# Shaping a nanobody against an Ancylobacter DUF2630 protein

The surface this nanobody covered consisted of two helical stretches and the loop between them, on a DUF2630 domain-containing protein from Ancylobacter. The helices mixed acidic side chains with alanines, threonines, a tyrosine and an isoleucine, while the loop included an arginine and a leucine.

Target sequence: MPKDRTMTDNPNLTDLLSELEAALEDHSYALHTARRPSLTLEDRLAIVRASRETWQRLVVARRALDEAVGVVC

Starting nanobody: QVQLVESGGGPVEAGGSLRLSCAASGRHINFYVLAWFRQAPGKEREFLSVLSLISDKTSIADSVKGRFTMSRDPAKITVYLQMNGLKPEDTAVYYCAANDLGVSPDYPDESEYDDWGQGTQVTVSS

Here is the predicted structure of the unmutated complex.
């Protein structure tokens, strides 16, 4: 029972890189959307607030990769 | 690209209620608007409502205001259409549609939507 949990709790490098790439793309999309010229200030600020979540996903993905490859500060 | 799956349609007696669901998934889905349309036999597709997933703002067509309400599940990418006081003229195929252009949704034109579900039939008997 614990053996299988140990193996599933150790994601491979490819999965970590894929998550980092997805997080980067998602954050970039949020910023690009916030720059659309037709948005009201209220709507632009709503997108900027939502980009906090995409930023946090990116931070978590970066840290997970660093920990897996032994680069921890 | 976005995948949309409607459910909750079926037969209902006049004066009854139904709740339709649209489960949405895809890249950047949280930045989309989701809309409900319907098409009765022999008629053009009619806009009903739209909700922005980023702002939670909604718009609803005057023809169904007071009877239909659009909402979302706060934990999922699922939107609902609550239909009350149903009439035989509400008989139609109901569609969910998605658009990545709107934060403050005001897009009643079906040509503004690139992604569509398969539709769910609502039949209101008299």
């Amino acid at each position: 029972m614990p053996k299988d949990r140990t193996m599933t709790d150790n994601p491979n490098l490819t999965d970590l890189l894929s998550e980092l790439e997805a997080a980067l793309e998602d954050h970039s999309y949020a910023l690009h959307t916030a720059r659309r010229p037709s948005l009201t200030l209220e709507d632009r600020l709503a997108i900027v607030r939502a980009s906090r979540e995409t930023w946090q996903r990116l931070v978590v993905a970066r840290r997970a990769l660093d920990e897996a490859v032994g680069v921890v500060c | 690209q976005v995948q949309l799956v409607e459910s909750g349609g079926g037969p209902v007696e006049a004066g009854g209620s139904l709740r339709l669901s649209c489960a949405a998934s895809g890249r950047h889905i949280n930045f989309y608007v989701l809309a409900w349309f319907r098409q009765a036999p022999g008629k053009e597709r009619e806009f009903l409502s739209v909700l922005s997933l980023i702002s939670d703002k909604t718009s609803i067509a005057d023809s169904v205001k007071g009877r239909f309400t659009m909402s979302r599940d706060p934990a999922k990418i699922t939107v609902y259409l609550q239909m009350n006081g149903l009439k035989p003229e509400d008989t139609a195929v109901y569609y969910c549609a998605a658009n990545d252009l709107g934060v403050s949704p005001d897009y009643p034109d079906e040509s503004e939507y690139d992604d569509w579900g398969q539709g769910t039939q609502v039949t209101v008997s008299s």

All structures and binding outcomes here came from computation, and none was measured. Residues are numbered sequentially along each chain, without an antibody numbering scheme.

Each mutant was built from, and compared with, the best design so far, called the incumbent. The first incumbent was the starting nanobody, which could not be placed reliably on the target.

## 1. Gly102 to Ser

The first mutation added a small polar side chain to CDR3, the nanobody's third binding loop, where Gly102 had no known partners. Predicted affinity stayed about the same, and glycine was kept. Serine restricts the backbone more than glycine does, but the nanobody's placement remained uncertain.

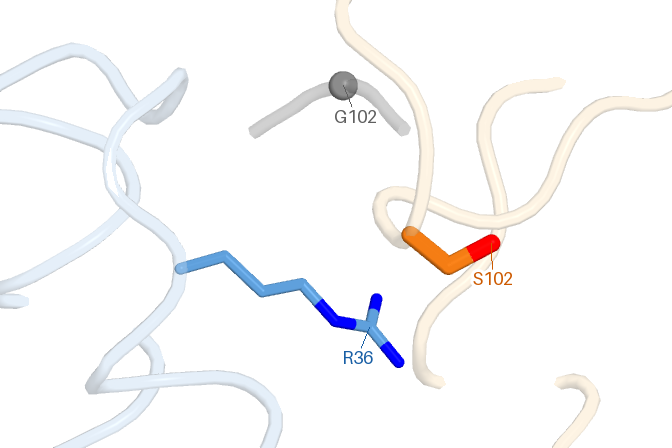
Gly102 to Ser near target Arg36, with the old binder overlaid on the new pose, the old residue in gray, the new in orange and the target's in blue. These views use one predicted model apiece and draw its polar contacts as dashes; some don't hold up in repeat predictions, and the text doesn't count them.

## 2. Leu101 to Glu

Next door in CDR3, hydrophobic Leu101, whose contacts were also unknown, became a negatively charged glutamate. The mutant performed much like the incumbent in silico, so leucine stayed. Neither version had a dependable pose to explain why such different side chains fared alike.

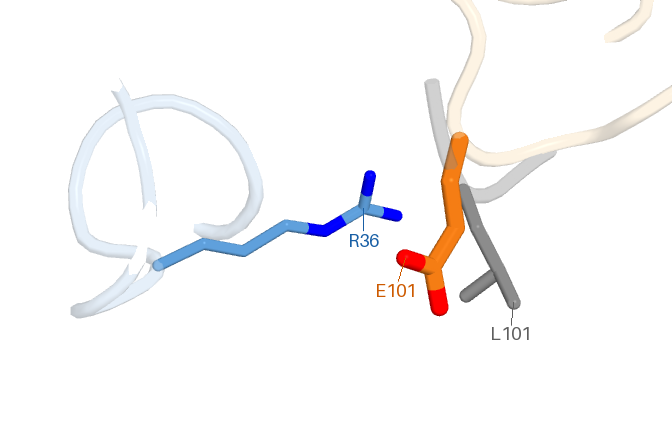
Leu101 to Glu, shown with target Arg36.

## 3. Ser55 to Thr and Glu112 to Asp

This mutant added a methyl group at Ser55 in CDR2 and shortened the acidic Glu112 in CDR3, neither of which had established contacts. Predicted affinity was essentially unchanged, and both mutations were dropped. Thr55 only grazed target Asp43 and Ala46, while Asp112 made no lasting contact, probably too little interaction to matter.

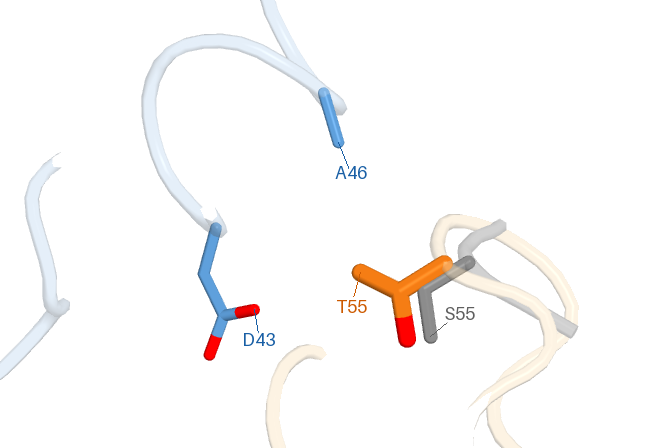
Ser55 to Thr, shown with target Asp43 and Ala46.

## 4. Ile54 to Thr

Ile54 in CDR2, with no assignable partners, gave way to threonine, which is similarly branched but smaller and more polar. The modelled interface was about as good as before, and isoleucine remained. The pose was too uncertain to show what the new hydroxyl did.

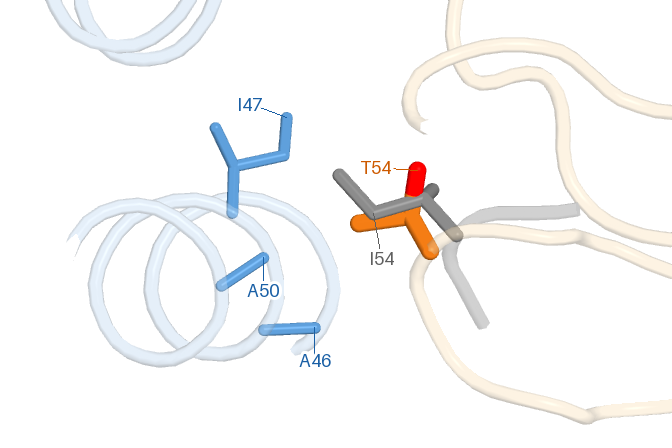
Ile54 to Thr, alongside target Ala46, Ile47 and Ala50.

## 5. His28 to Thr

In CDR1, threonine replaced His28, whose position against the target was unresolved. This mutant was expected to be a weaker binder and was discarded. It had no reliable pose either, so contacts could not explain the loss, though a short, branched side chain may have lacked useful reach.

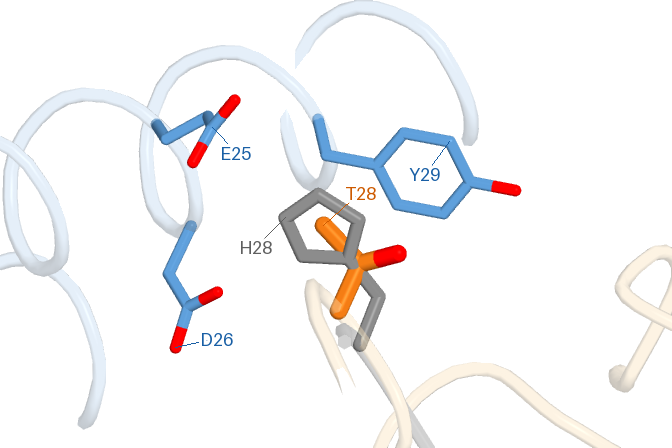
His28 to Thr, shown with target Glu25, Asp26 and Tyr29.

## 6. His28 to Tyr and Phe31 to Arg

Two CDR1 residues with undetermined contacts changed together: His28 became a larger aromatic residue, and Phe31 traded its ring for a positive charge. Predicted affinity decreased, and the incumbent stood. With the placement still unclear, this mutant alone could not show which mutation was responsible.

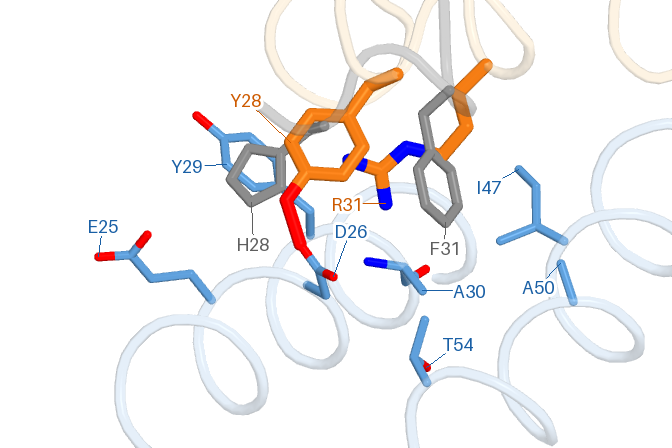
His28 to Tyr and Phe31 to Arg, with target residues including Asp26, Tyr29, Ala30 and Ile47.

## 7. His28 to Tyr

Here tyrosine replaced His28, still without known partners, while Phe31 was left intact. The mutant was roughly level with the incumbent in silico and was not adopted. Tyr28 rested against target Asp26 and Tyr29, a contact that brought no clear advantage. Since tyrosine alone was tolerated, the previous loss probably came from Phe31 to Arg, by itself or through the combination.

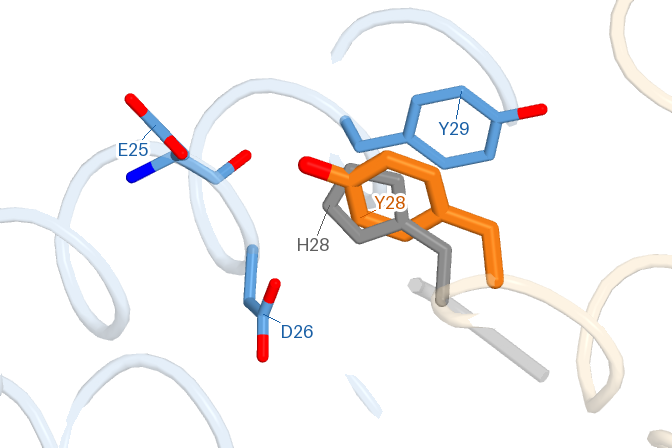
His28 to Tyr, alongside target Glu25, Asp26 and Tyr29.

## 8. Leu34 to Met

Leu34, at the end of CDR1 and with no defined target contact, became the more flexible methionine. Predicted affinity held about steady, and leucine was retained. The pose stayed unresolved, but this position usually points into a nanobody's core, where a similar hydrophobic residue might change little.

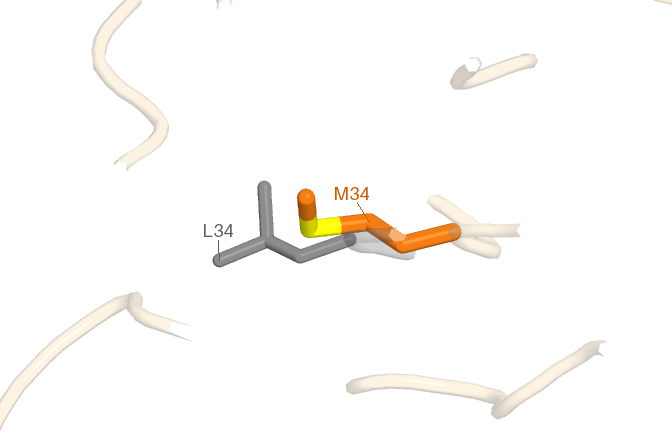
Leu34 to Met, with no target residue near enough to draw.

## 9. Phe31 to Ile

This CDR1 mutation exchanged the flat ring of Phe31, whose partners were unknown, for a branched aliphatic side chain. The mutant underperformed in silico, so phenylalanine stayed. No trustworthy contacts emerged, but together with the arginine result, the loss suggested that position 31 needed the ring's size or shape as well as its hydrophobicity.

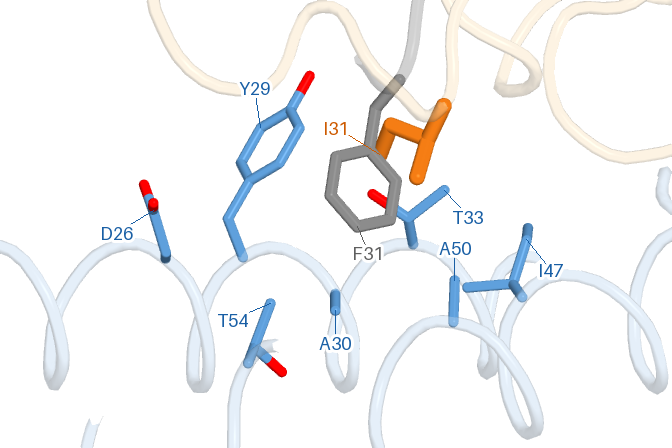
Phe31 to Ile, with target residues including Tyr29, Ala30, Thr33 and Ile47.

## 10. Arg27 to Asn

Arg27 in CDR1, which had no established partner, became a shorter, neutral asparagine. The modelled interface neither improved nor deteriorated appreciably, and arginine was kept. Asn27 had no consistent contact with the target, and the structures did not reveal why losing the charge mattered so little.

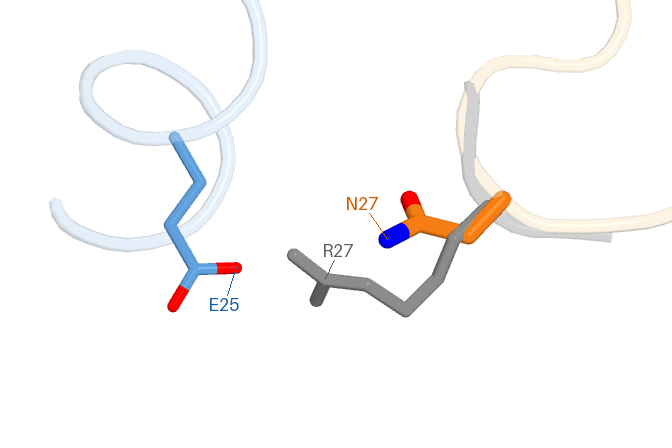
Arg27 to Asn, shown with target Glu25.

## 11. Ile54 to Val

Valine trimmed one carbon from Ile54 in CDR2, whose contacts remained undefined. The mutant was expected to bind about as well as the incumbent and was set aside. Its placement was uncertain, but the valine and threonine results both suggested that the starting design was fairly insensitive to side-chain size here.

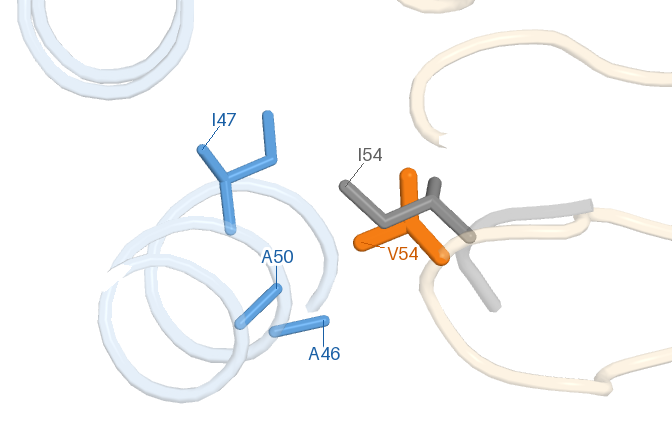
Ile54 to Val, alongside target Ala46, Ile47 and Ala50.

## 12. Val103 to Leu

Val103 in CDR3, likewise without assigned contacts, grew by one carbon to leucine. Predicted affinity showed no real change, so valine stayed. The extra hydrophobic bulk did not settle the nanobody into a dependable pose.

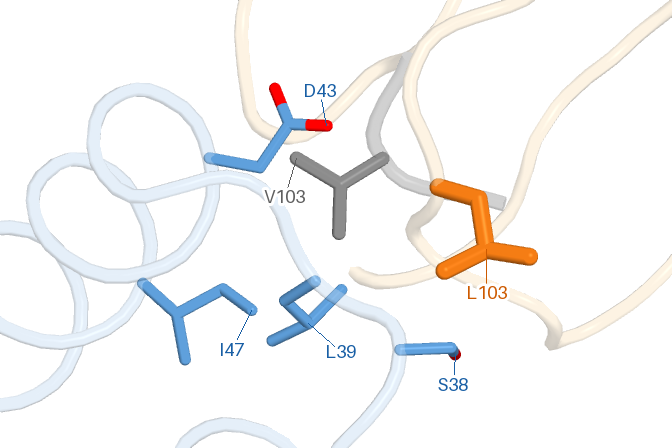
Val103 to Leu, shown with target Ser38, Leu39, Asp43 and Ile47.

## 13. Glu112 to Asp

The shortening of Glu112, a CDR3 residue with no known partner, now appeared alone. It roughly matched the incumbent in silico and was not carried forward. The pose was unresolved, though the lack of lasting Asp112 contacts in mutant 3 suggested a position outside the interface.

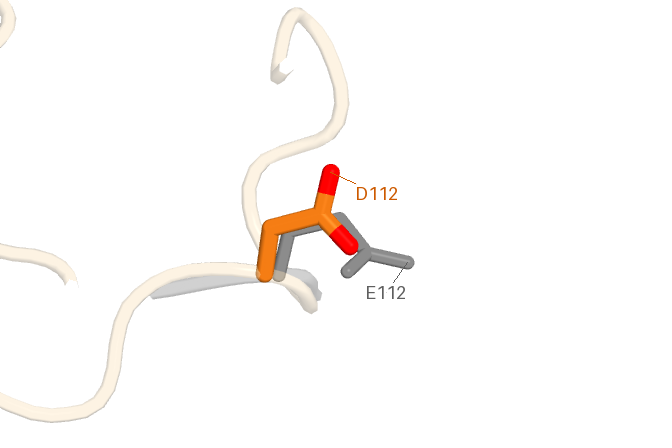
Glu112 to Asp, with no target residue close enough to show.

## 14. Lys57 to Arg

In CDR2, arginine replaced Lys57, preserving the positive charge of a residue whose contacts were unknown. Predicted affinity increased greatly, and this mutant became the incumbent.

The nanobody now had a credible pose, in which Arg57 formed a salt bridge with target Asp43 and lay against target Thr40 and Glu42, where the loop met the second helix. Charge alone could not account for the gain, because lysine is also positive. Arginine reaches farther and ends in a flat guanidinium group with several hydrogen-bond donors, which probably let it pair with the carboxylate while packing against its neighbours.

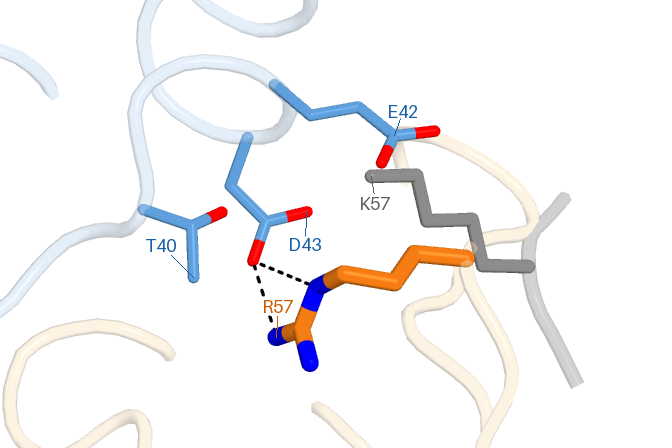
Lys57 to Arg, shown with target Thr40, Glu42 and Asp43.

## 15. His28 to Arg and Asn30 to Arg

With Arg57 in place, two CDR1 residues became arginines. In the incumbent, His28 sat against target Glu25, Asp26 and Tyr29, while Asn30 had no persistent partner. The modelled interface improved, and both mutations were carried forward.

Arg28 still leaned on target Tyr29, and now made a salt bridge with target Asp26 and a hydrogen bond to the backbone of target Glu25. Arg30 formed a salt bridge with target Glu53 on the other helix. Elsewhere, binder Phe31 lost its packing with target Thr33, and binder Asp100 lost its salt bridge with target Arg36. The new charge pairs probably outweighed these losses, but neither arginine was tested alone, so the credit belonged to the pair.

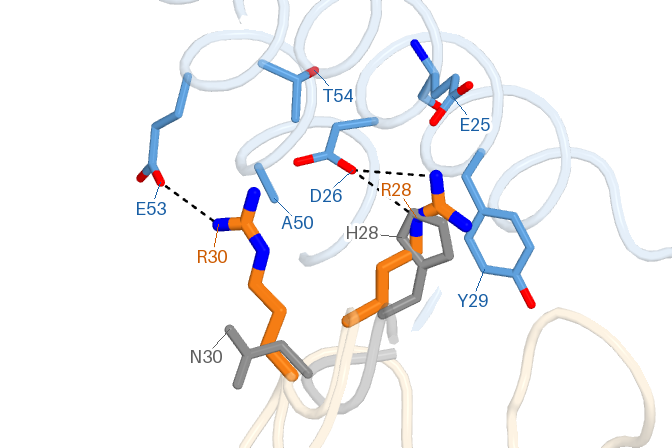
His28 to Arg and Asn30 to Arg, with target residues including Glu25, Asp26, Tyr29 and Glu53.

## 16. Asp100 to Pro

Proline replaced Asp100 in CDR3, which in the incumbent both hydrogen-bonded to and packed against target Tyr29. The mutant was expected to be a stronger binder and became the new incumbent.

Pro100 only brushed target Arg36, so its own contacts hardly explained the gain. However, the backbone of neighbouring binder Leu101 acquired a hydrogen bond to that same arginine. Proline's rigid ring may have held the loop in a shape suited to this bond, and removing a negative charge near an acidic surface may also have helped.

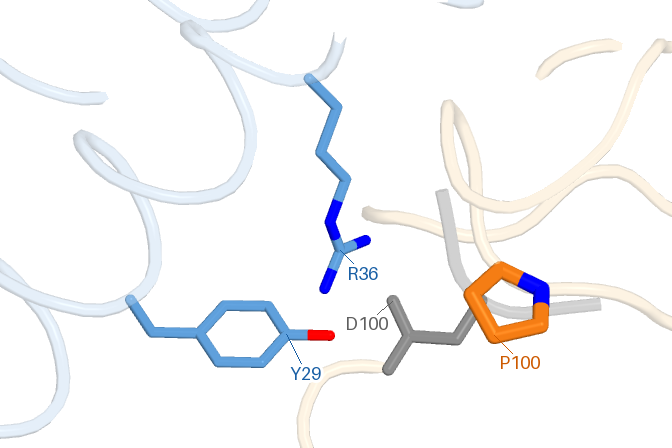
Asp100 to Pro, shown with target Tyr29 and Arg36.

## The resulting design

The best design overall combined His28 to Arg, Asn30 to Arg, Lys57 to Arg and Asp100 to Pro. It far outperformed the starting nanobody in silico, although its interface was predicted with only moderate confidence.

Final sequence: QVQLVESGGGPVEAGGSLRLSCAASGRRIRFYVLAWFRQAPGKEREFLSVLSLISDRTSIADSVKGRFTMSRDPAKITVYLQMNGLKPEDTAVYYCAANPLGVSPDYPDESEYDDWGQGTQVTVSS

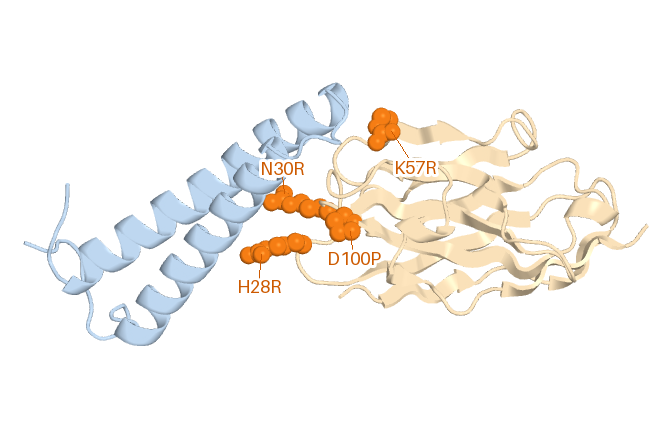
The whole final complex, with the target in pale blue, the nanobody in pale orange and the mutated side chains as orange spheres.

## What this target wants from a binder

The predictions favored arginines facing the target's acidic residues. The clearest case was binder Arg57, which paired with target Asp43 and, in the final model, hydrogen-bonded to target Thr40. The small hydroxyl side chains of binder Ser52 and Ser55 also hydrogen-bonded to that aspartate. In CDR1, Arg27, Arg28 and Arg30 paired with target Glu25, Asp26 and Glu53, respectively, although none was shown to help individually.

Hydrophobic side chains supplied much of the packing. Binder Phe31 lay against target Tyr29, Ala30 and Ile47, binder Ile54 against target Ala46 and Ile47, and binder Leu101 against target Leu39 and Asp43. Proline was preferred to aspartate at binder position 100, with the nearby Leu101 backbone and Val103 engaging target Arg36.

The predictions argued against threonine at binder position 28, isoleucine and probably arginine at 31, and lysine at 57. Acidic binder residues also deserved caution: Asp106 remained close to the like-charged target Asp43, a possible repulsion that was never tested. Overall, the models favored an aromatic ring at 31, a proline at 100 and long, positively charged side chains reaching the acids on both helices.